# Swapping residues in a nanobody against GcvH

The target is the glycine cleavage system protein GcvH from a Planctomycetota bacterium.

Target sequence: MAETRYTEKHEWARLEDDGLVTCGITQHAVDELNDLTFLDYRVAAGDTVEQGQVFGEIDSVKATSELFAPVSGTVEEINERFTSEDELPAINASPQGEGWMIKIKPSDASQHGALLDEAAYEAHCG

Starting nanobody, numbered sequentially along the chain: QVQLVESGGGLVQVGGSLRLSCVVSGSISRRYVLGWYRQAPGKRREMVADITYRGRAYYAGSVKGRFTISRDNAKKTSYLQMNNVKPEDTGVYYCRLLQRSAYWGQGTQVTVSS

Predicted starting complex, target first:
């Protein structure tokens, strides 16, 4: 079964059955940001990332926020849908479904399990 | 079609400074991230620095505090100011433009000599 864990910066990270980690922002982050207007990726497929590295920036009507890589590894895929501004509402509508942002092939298997589980993340959000 | 032209590479003494430039030309319809990567002999191409369209800069740990990336959106140009250079900074420096896909320049050689 896929397991979802969370960062303190409001990213979710789902460890898939094939070993990839799918990442995006949580419903909490979407609620705080409101209507999304632009997403700048700093990474492409084939790039390496370190845990906590900023992989992109997201703009909303309220603010600009950095997007942090939940785990270290190689970027397997970015969601190219969101290089089009017209597609960003899908993130608002389904942040953990169609709103996924990157997939990472992890280089350190221990990192995902050290992230916040759902209970710890809910406690972090208050 | 997007083209990237690097300039400013060359020989520099250890502890010295060098400034690289990358001029973007062609049709660009969307915002883009500009970056600098480098490749030393026998090593992978690695990120050195990049800068988002809004001007936020990011650095590899090995160059943080010594290099500064900047951009001029009106001139479609990015700059990499390399200060206090070290022998390990030797390599071919590539400009990258990232939008939907990555575009690369031809590279410019930087050689740090003692």
């Amino acid at each position: 079964m896929a397991e979802t864990r969370y960062t303190e910066k409001h990213e979710w990270a789902r460890l898939e059955d094939d070993g990839l980690v799918t990442c995006g922002i949580t419903q909490h982050a979407v609620d705080e940001l409101n209507d999304l207007t632009f997403l700048d990726y700093r990474v492409a497929a084939g790039d390496t990332v370190e845990q906590g590295q900023v992989f992109g920036e997201i703009d909303s009507v309220k603010a600009t926020s950095e997007l942090f890589a939940p785990v270290s590894g190689t970027v397997e895929e970015i969601n190219e849908r969101f290089t089009s501004e017209d597609e960003l509402p899908a993130i608002n509508a389904s942040p953990q479904g169609e709103g996924w942002m990157i997939k990472i092939k992890p280089s350190d298997a221990s990192q995902h399990g050290a992230l916040l589980d759902e209970a710890a993340y809910e406690a972090h959000c208050g | 079609q997007v083209q990237l032209v690097e300039s400013g590479g060359g020989l520099v003494q250890v502890g010295g400074s060098l400034r690289l430039s990358c001029v973007v030309s062609g049709s660009i319809s969307r915002r883009y991230v500009l970056g600098w990567y480098r490749q030393a002999p026998g090593k992978r191409r690695e990120m050195v620095a990049d800068i988002t369209y809004r001007g936020r800069a990011y650095y590899a740990g090995s160059v943080k505090g010594r290099f500064t990336i900047s951009r001029d959106n009106a001139k479609k140009t990015s700059y990499l100011q390399m200060n206090n250079v070290k022998p390990e900074d030797t390599g071919v420096y590539y400009c990258r433009l990232l939008q939907r896909s990555a575009y690369w320049g031809q590279g410019t050689q930087v050689t740090v000599s003692s």

Every structure and effect on binding described here is computed, not measured.

## Step 1

The binder takes Y53→V and Y58→F in CDR2. Y53 grazes target D40, while Y58 rests on target R42, V54 and E66 and hydrogen-bonds to E57 and E66. Could these swaps weaken the interaction?

Result: Yes, predicted binding is far weaker, so the starting design remains the reference, the best so far. The variant has no reliable bound position. Phenylalanine lacks the hydroxyl that bonded to the glutamates, a plausible cost, though either swap could be responsible.

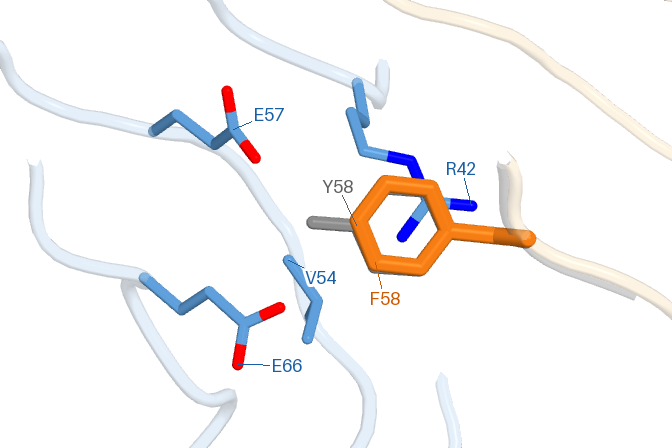
Binder Y58→F, with the old side chain gray, the new one orange, and target R42, V54, E57 and E66 blue. Here and below, any dashes link polar atoms that lie close in one sampled model; the description keeps to bonds found in a majority of the models.

## Step 2

Binder R54 forms a salt bridge with target D59, L98 lies against target R42 and V43, and R100 against target T83. With R54→D, L98→V and R100→K, is binding tighter, looser or the same?

Result: Much looser, by prediction, with no dependable pose. Aspartate could repel target D59, but its effect cannot be separated from the other two.

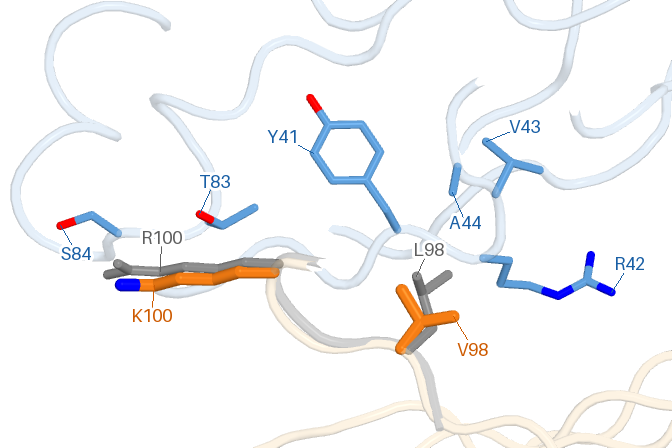
Binder R100→K and L98→V, overlaid on the reference pose, with target R42, V43 and T83.

## Step 3

Binder V33 touches target D40, and T52 sits against target R42 and E57, hydrogen-bonding to the latter. Is the pair V33→I and T52→W beneficial, detrimental or neutral?

Result: Strongly detrimental to predicted binding, and the new contacts are uncertain. Both side chains grow, and tryptophan also gives up threonine's hydroxyl, so crowding and a lost hydrogen bond are reasonable suspects.

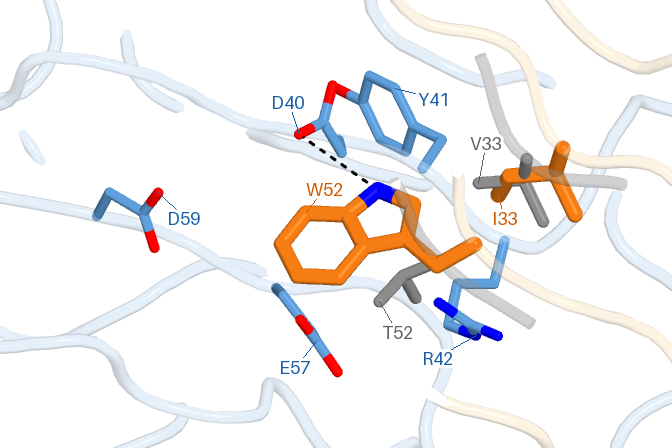
Binder T52→W and V33→I with target D40, R42 and E57.

## Step 4

Binder R31 leans on target F38 and pairs with D59. Binder R56 forms salt bridges with target E57 and E66, and R100 touches target T83. What is the verdict on R31→I, R56→K and R100→H?

Result: Unfavorable, with far weaker computed binding and no trustworthy placement. The binder loses positive charge facing an acidic surface, and lysine may span two glutamates less well than arginine's broad guanidinium group.

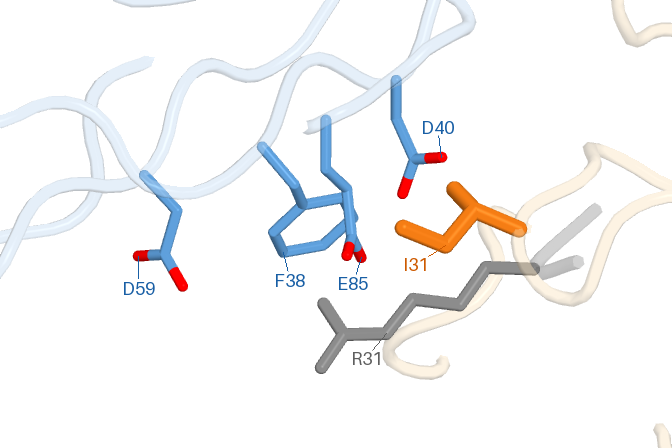
Binder R31→I with target F38, D40, D59 and E85.

## Step 5

In CDR1, binder R30 rests on target T83 and hydrogen-bonds to its backbone. In CDR3, S101 has no lasting contact. What do R30→K and S101→K do to binding?

Result: They enhance predicted binding, and this variant becomes the reference. Neither lysine holds a steady contact, although binder R54 gains a hydrogen bond to target T64. Extra positive charge may suit the acidic target, but the contacts at the swapped sites do not explain the gain.

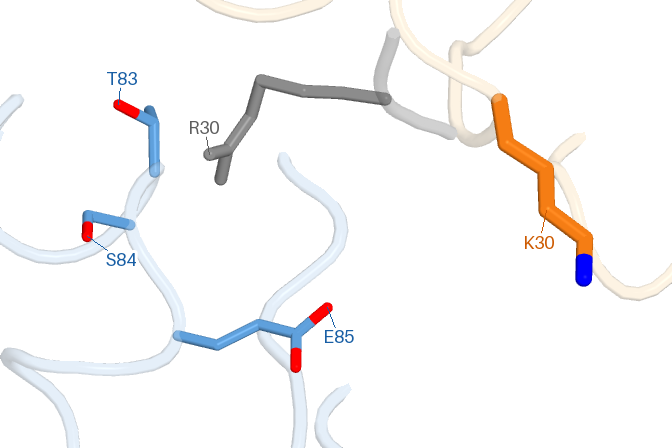
Binder R30→K with target T83, S84 and E85.

## Step 6

Binder T52 hydrogen-bonds to target E57, Y53 has a backbone hydrogen bond with target D40, and Y58 bonds to target E57 and E66. Suppose T52→V, Y53→S and Y58→K go in. What happens to binding?

Result: Predicted binding decreases sharply. V52 touches target D40, S53 has no stable partner, and K58 keeps the packing on target R42 and V54 while pairing with E66. Binder R56 loses its own bridge to that glutamate. New contacts from binder R31, R54 and R56 apparently cannot offset the disrupted network around the glutamates.

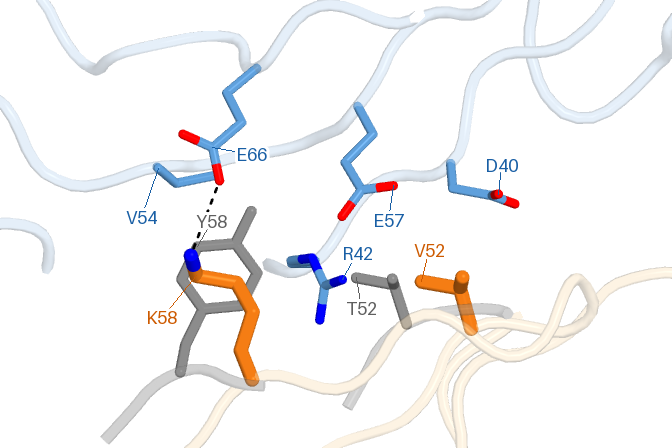
Binder Y58→K and T52→V with target D40, R42, V54, E57 and E66.

## Step 7

Binder Y53 has its backbone bond with target D40, and R56 bridges target E57 and E66. Could Y53→V and R56→V weaken the interaction?

Result: Yes, it is expected to weaken greatly, and no clear pose emerges. A short, uncharged valine at 56 cannot form either salt bridge, which probably contributes, though the swap at 53 may matter too.

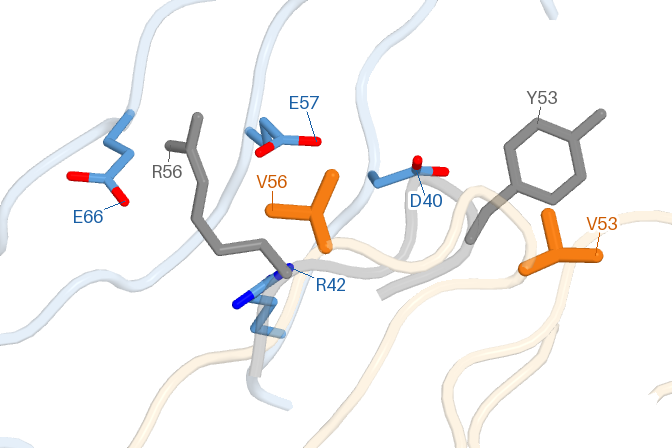
Binder R56→V and Y53→V with target D40, R42, E57 and E66.

## Step 8

Binder R31 lies against target F38, and D50 forms a salt bridge with target R42. Do R31→V and D50→R make binding tighter, looser or the same?

Result: Far looser in the prediction, without a reliable complex. Reversing the charge at 50 would set one arginine against another, likely turning attraction into repulsion. Valine at 31 may also fall short of target F38.

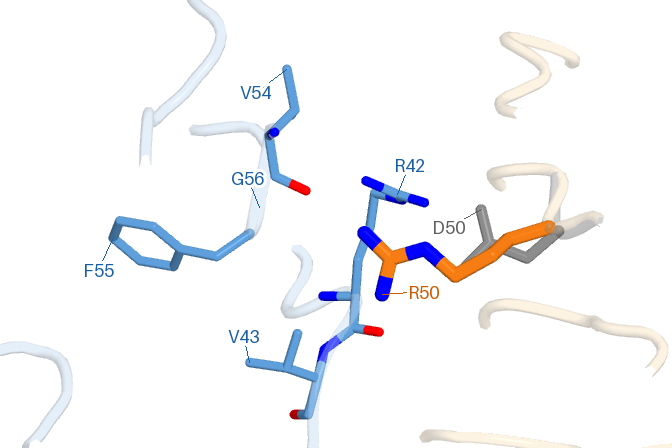
Binder D50→R, overlaid on the reference pose, with target R42, V43 and V54.

## Step 9

Binder R54 pairs with target D59 and bonds to T64. Binder Y58 covers target R42 and V54 and bonds to E57 and E66. Which label fits R54→K with Y58→S: beneficial, detrimental or neutral?

Result: Detrimental, by a large computed margin. K54 retains only the salt bridge, S58 just brushes target R42, and binder T52 stops packing against target E57. Binder R56 gains a backbone bond with target R42. Serine is probably too short to replace either the tyrosine's packing or its hydrogen bonds.

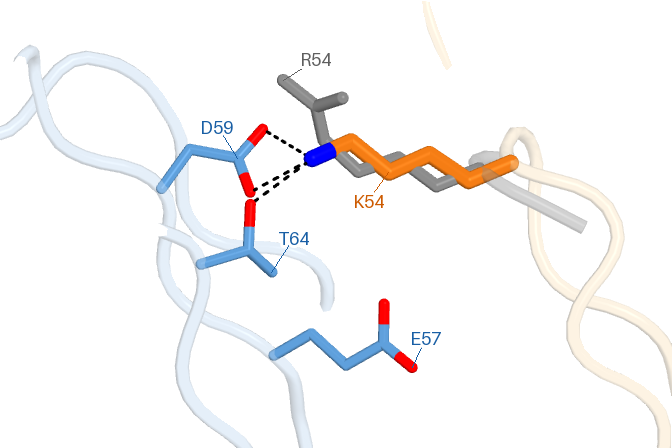
Binder R54→K with target E57, D59 and T64.

## Step 10

Binder D50 pairs with target R42, while A102 skims target A44 in the same loop. What is the verdict on D50→E and A102→V?

Result: Unfavorable: modelled binding is much weaker and the pose uncertain. Glutamate keeps the charge but adds a methylene, so the salt bridge may depend on exact reach. The bulkier valine is another possible cause.

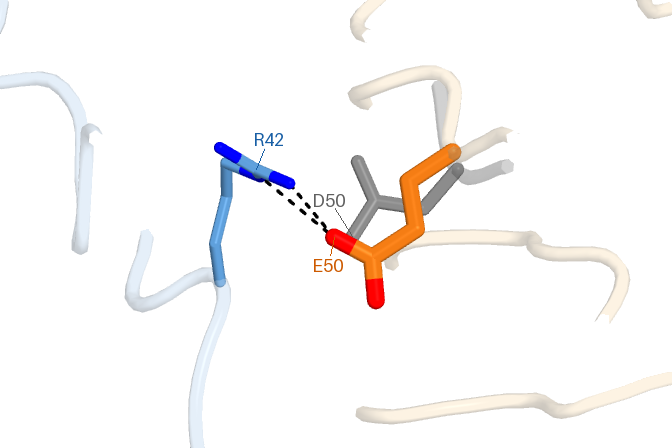
Binder D50→E with target R42.

## Step 11

Binder V33 touches target D40, R56 bridges target E57 and E66, and Q99 grazes target T83. What do V33→P, R56→K and Q99→N do to binding?

Result: They severely impair predicted binding, leaving no credible pose. Proline removes a backbone NH and may distort the end of CDR1. Lysine at 56 also appears in a second large loss, though again with other swaps.

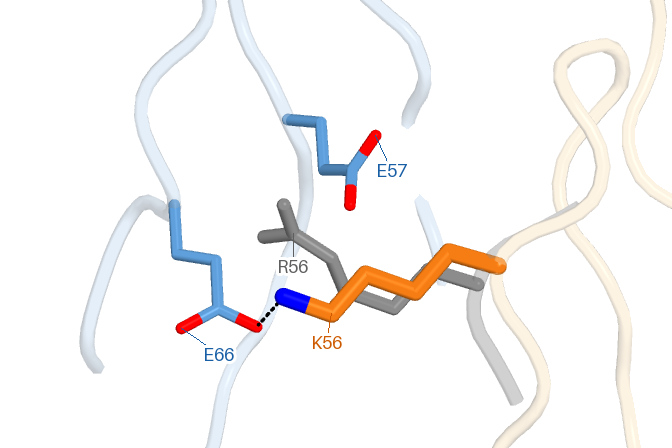
Binder R56→K with target E57 and E66.

## Step 12

Binder R31 rests on target F38, and Y58 lies on target R42 and V54 while bonding to E57 and E66. If R31→Y and Y58→F are introduced, what happens to binding?

Result: Computed binding falls steeply, and the binder cannot be placed with confidence. Both new rings could still pack, so the missing charge at 31 or hydroxyl at 58 may be the problem.

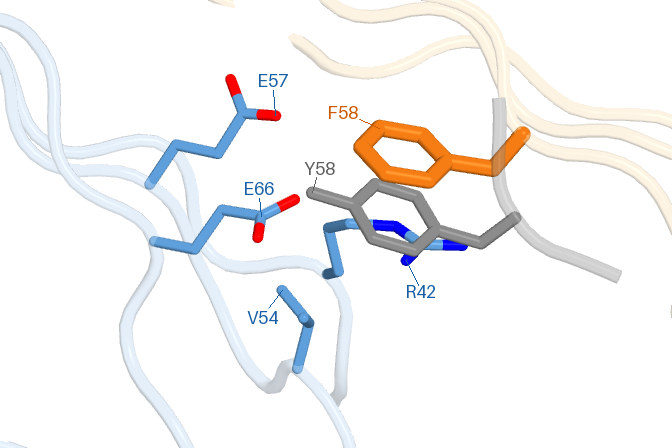
Binder Y58→F with target R42, V54, E57 and E66.

## Step 13

Binder D50 holds target R42 in a salt bridge, and Q99 lightly meets target T83. Could D50→Q and Q99→S weaken the interaction?

Result: Yes, a large loss is predicted, with no settled pose. Glutamine can hydrogen-bond but has no charge to offer arginine. Reversed, lengthened and neutral side chains at 50 have now all accompanied large losses, suggesting a specific preference for aspartate.

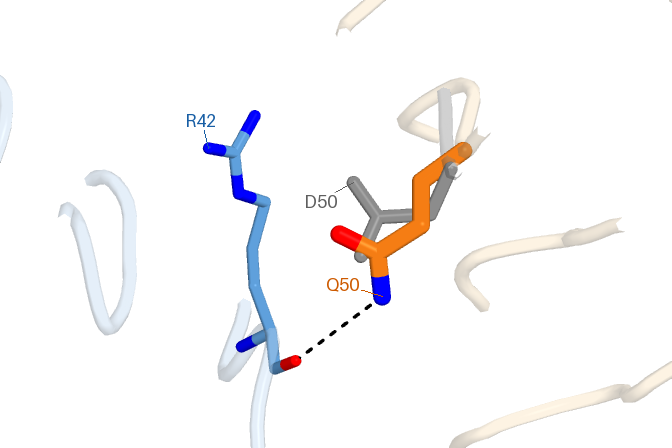
Binder D50→Q with target R42.

## Step 14

Binder K30 has no persistent contact, and L98 sits against target R42 and V43. With K30→R and L98→T, is binding tighter, looser or the same?

Result: Tighter, as modelled, and both swaps join K101 in the reference. The restored R30 lies on target T83 and S84, and T98 keeps contact with target V43. Elsewhere, binder R54 loses packing on target D59, Y58 its bond to target E57, and R96 its bond to the target R42 backbone. Arginine's reach may help, but these mixed changes do not fully explain the gain.

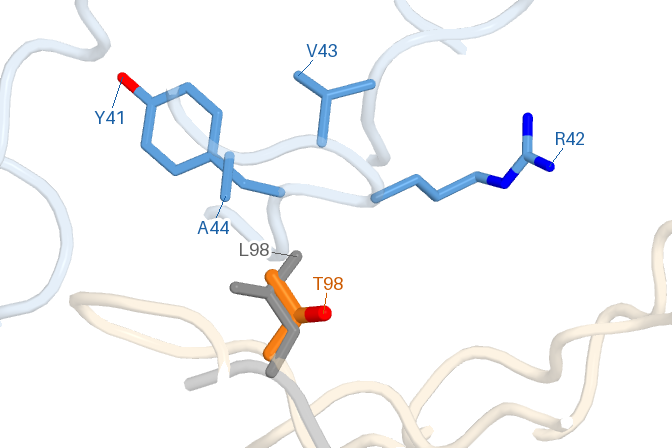
Binder L98→T with target Y41, R42, V43 and A44.

## Step 15

Binder Y58 covers target R42 and V54 and bonds to E66, while binder R96 forms a salt bridge with target D47. Are Y58→F and R96→M together beneficial, detrimental or neutral?

Result: Highly detrimental to expected binding, with no dependable structure for the complex. Each swap keeps much of the bulk but removes the polar tip, suggesting that shape alone is insufficient at one or both sites.

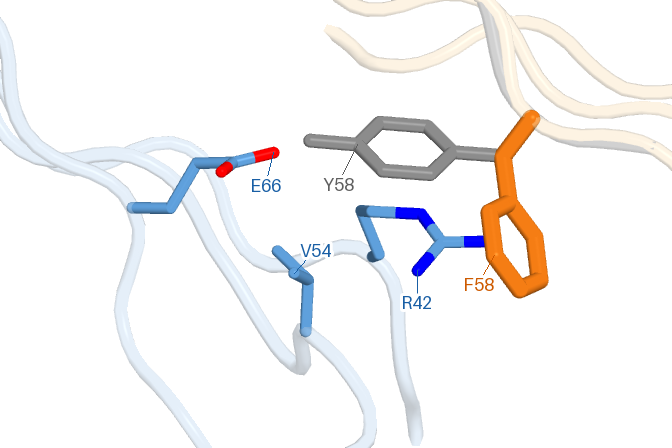
Binder Y58→F, overlaid on the reference pose, with target R42, V54 and E66.

## Step 16

Binder Y58 still bonds to target E66, and R96 still pairs with target D47. What is the verdict on Y58→I and R96→Y?

Result: Unfavorable, with far weaker predicted binding and unresolved contacts. Isoleucine has neither ring nor hydroxyl, and tyrosine supplies no positive charge, so both links to the target's acidic strand residues probably suffer.

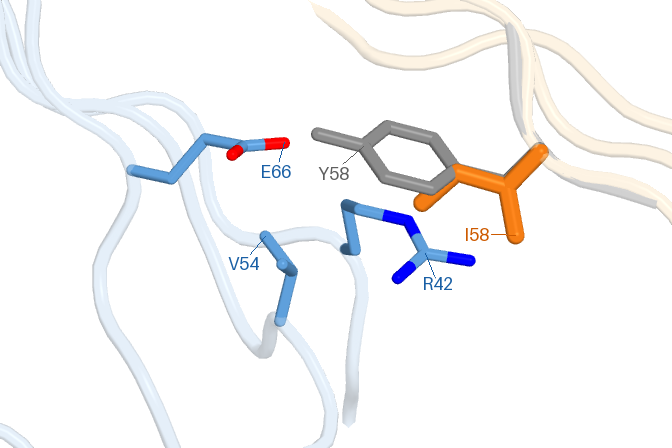
Binder Y58→I, overlaid on the reference pose, with target R42, V54 and E66.

## Step 17

Binder S29 makes no steady contact, while R100 now lies against target E80 in a salt bridge. What do S29→P and R100→G do to binding?

Result: They enhance computed binding and pass into the reference. P29 has no regular partner, and G100 skims target Y41, V43, A44, I78 and T83. Binder R30 gains a bridge to target E85, V33 packs against target D40, and R96 regains its bond to the target R42 backbone. Glycine may let CDR3 settle closer, or proline may steady CDR1.

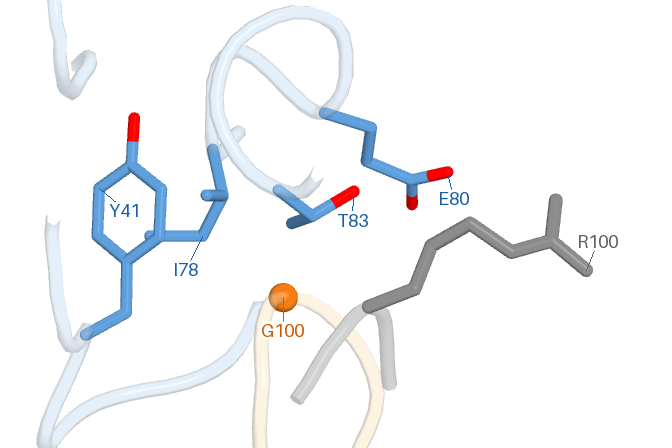
Binder R100→G with target Y41, I78, E80 and T83.

## Step 18

Binder Y53 has a backbone bond with target D40, and R54 pairs with target D59 and bonds to T64. Binder Q99 bonds to the target L39 backbone and touches T83. Suppose Y53→F, R54→G and Q99→H go in. What happens to binding?

Result: Predicted binding increases, making this the reference. F53 only grazes target D40, G54 has no stable contact, and H99 rests on target T83. Binder K101 gains a bridge to target E80, while V33 and T52 lose packing on target D40 and R42, respectively. The new bridge or glycine's flexibility may help, but the contacts alone leave the gain unexplained.

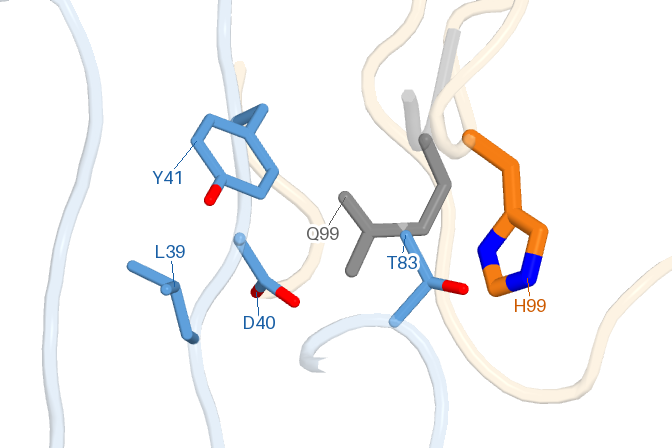
Binder Q99→H with target L39, D40, Y41 and T83.

## What this target wants from a binder

The design from step 18 is the best overall, predicted to bind far better than the start. It carries S29→P, Y53→F, R54→G, L98→T, Q99→H, R100→G and S101→K.

Final sequence: QVQLVESGGGLVQVGGSLRLSCVVSGSIPRRYVLGWYRQAPGKRREMVADITFGGRAYYAGSVKGRFTISRDNAKKTSYLQMNNVKPEDTGVYYCRLTHGKAYWGQGTQVTVSS

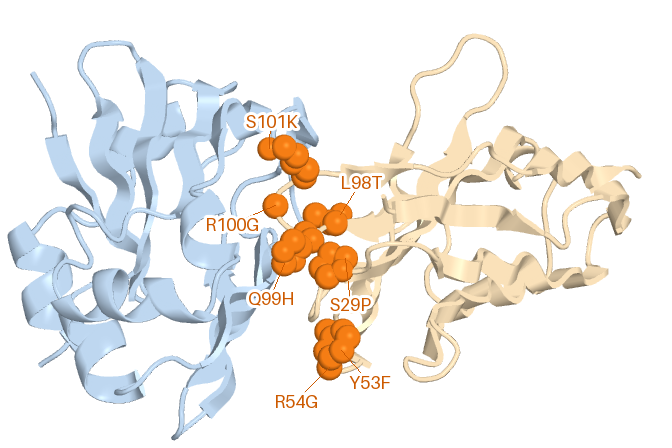
The final complex, with the target pale blue, the binder pale orange, and side chains that differ from the start as orange spheres.

The predictions favor a binder that surrounds target R42 and meets the nearby acids with positive charges and hydrogen-bond donors. In CDR2, that means aspartate at 50 for target R42, a small hydroxyl-bearing threonine at 52 and arginine at 56 for target E57, and tyrosine at 58 to cover target R42 and V54 and bond to E66. Arginine at 96 links target D47 with the R42 backbone, and arginine at 31 engages target F38 and D40. On the target's helical patch, binder R30, H99 and K101 meet E85, T83 and E80, respectively.

Not every salt bridge is needed: improved designs carry glycine at 54 and 100, as well as a smaller threonine at 98. The predictions disfavor variants that alter charge or length at 50, add bulk at 52, replace Y58, or give up arginine at 31, 56 or 96. Because every step combines swaps, each of these preferences remains an inference.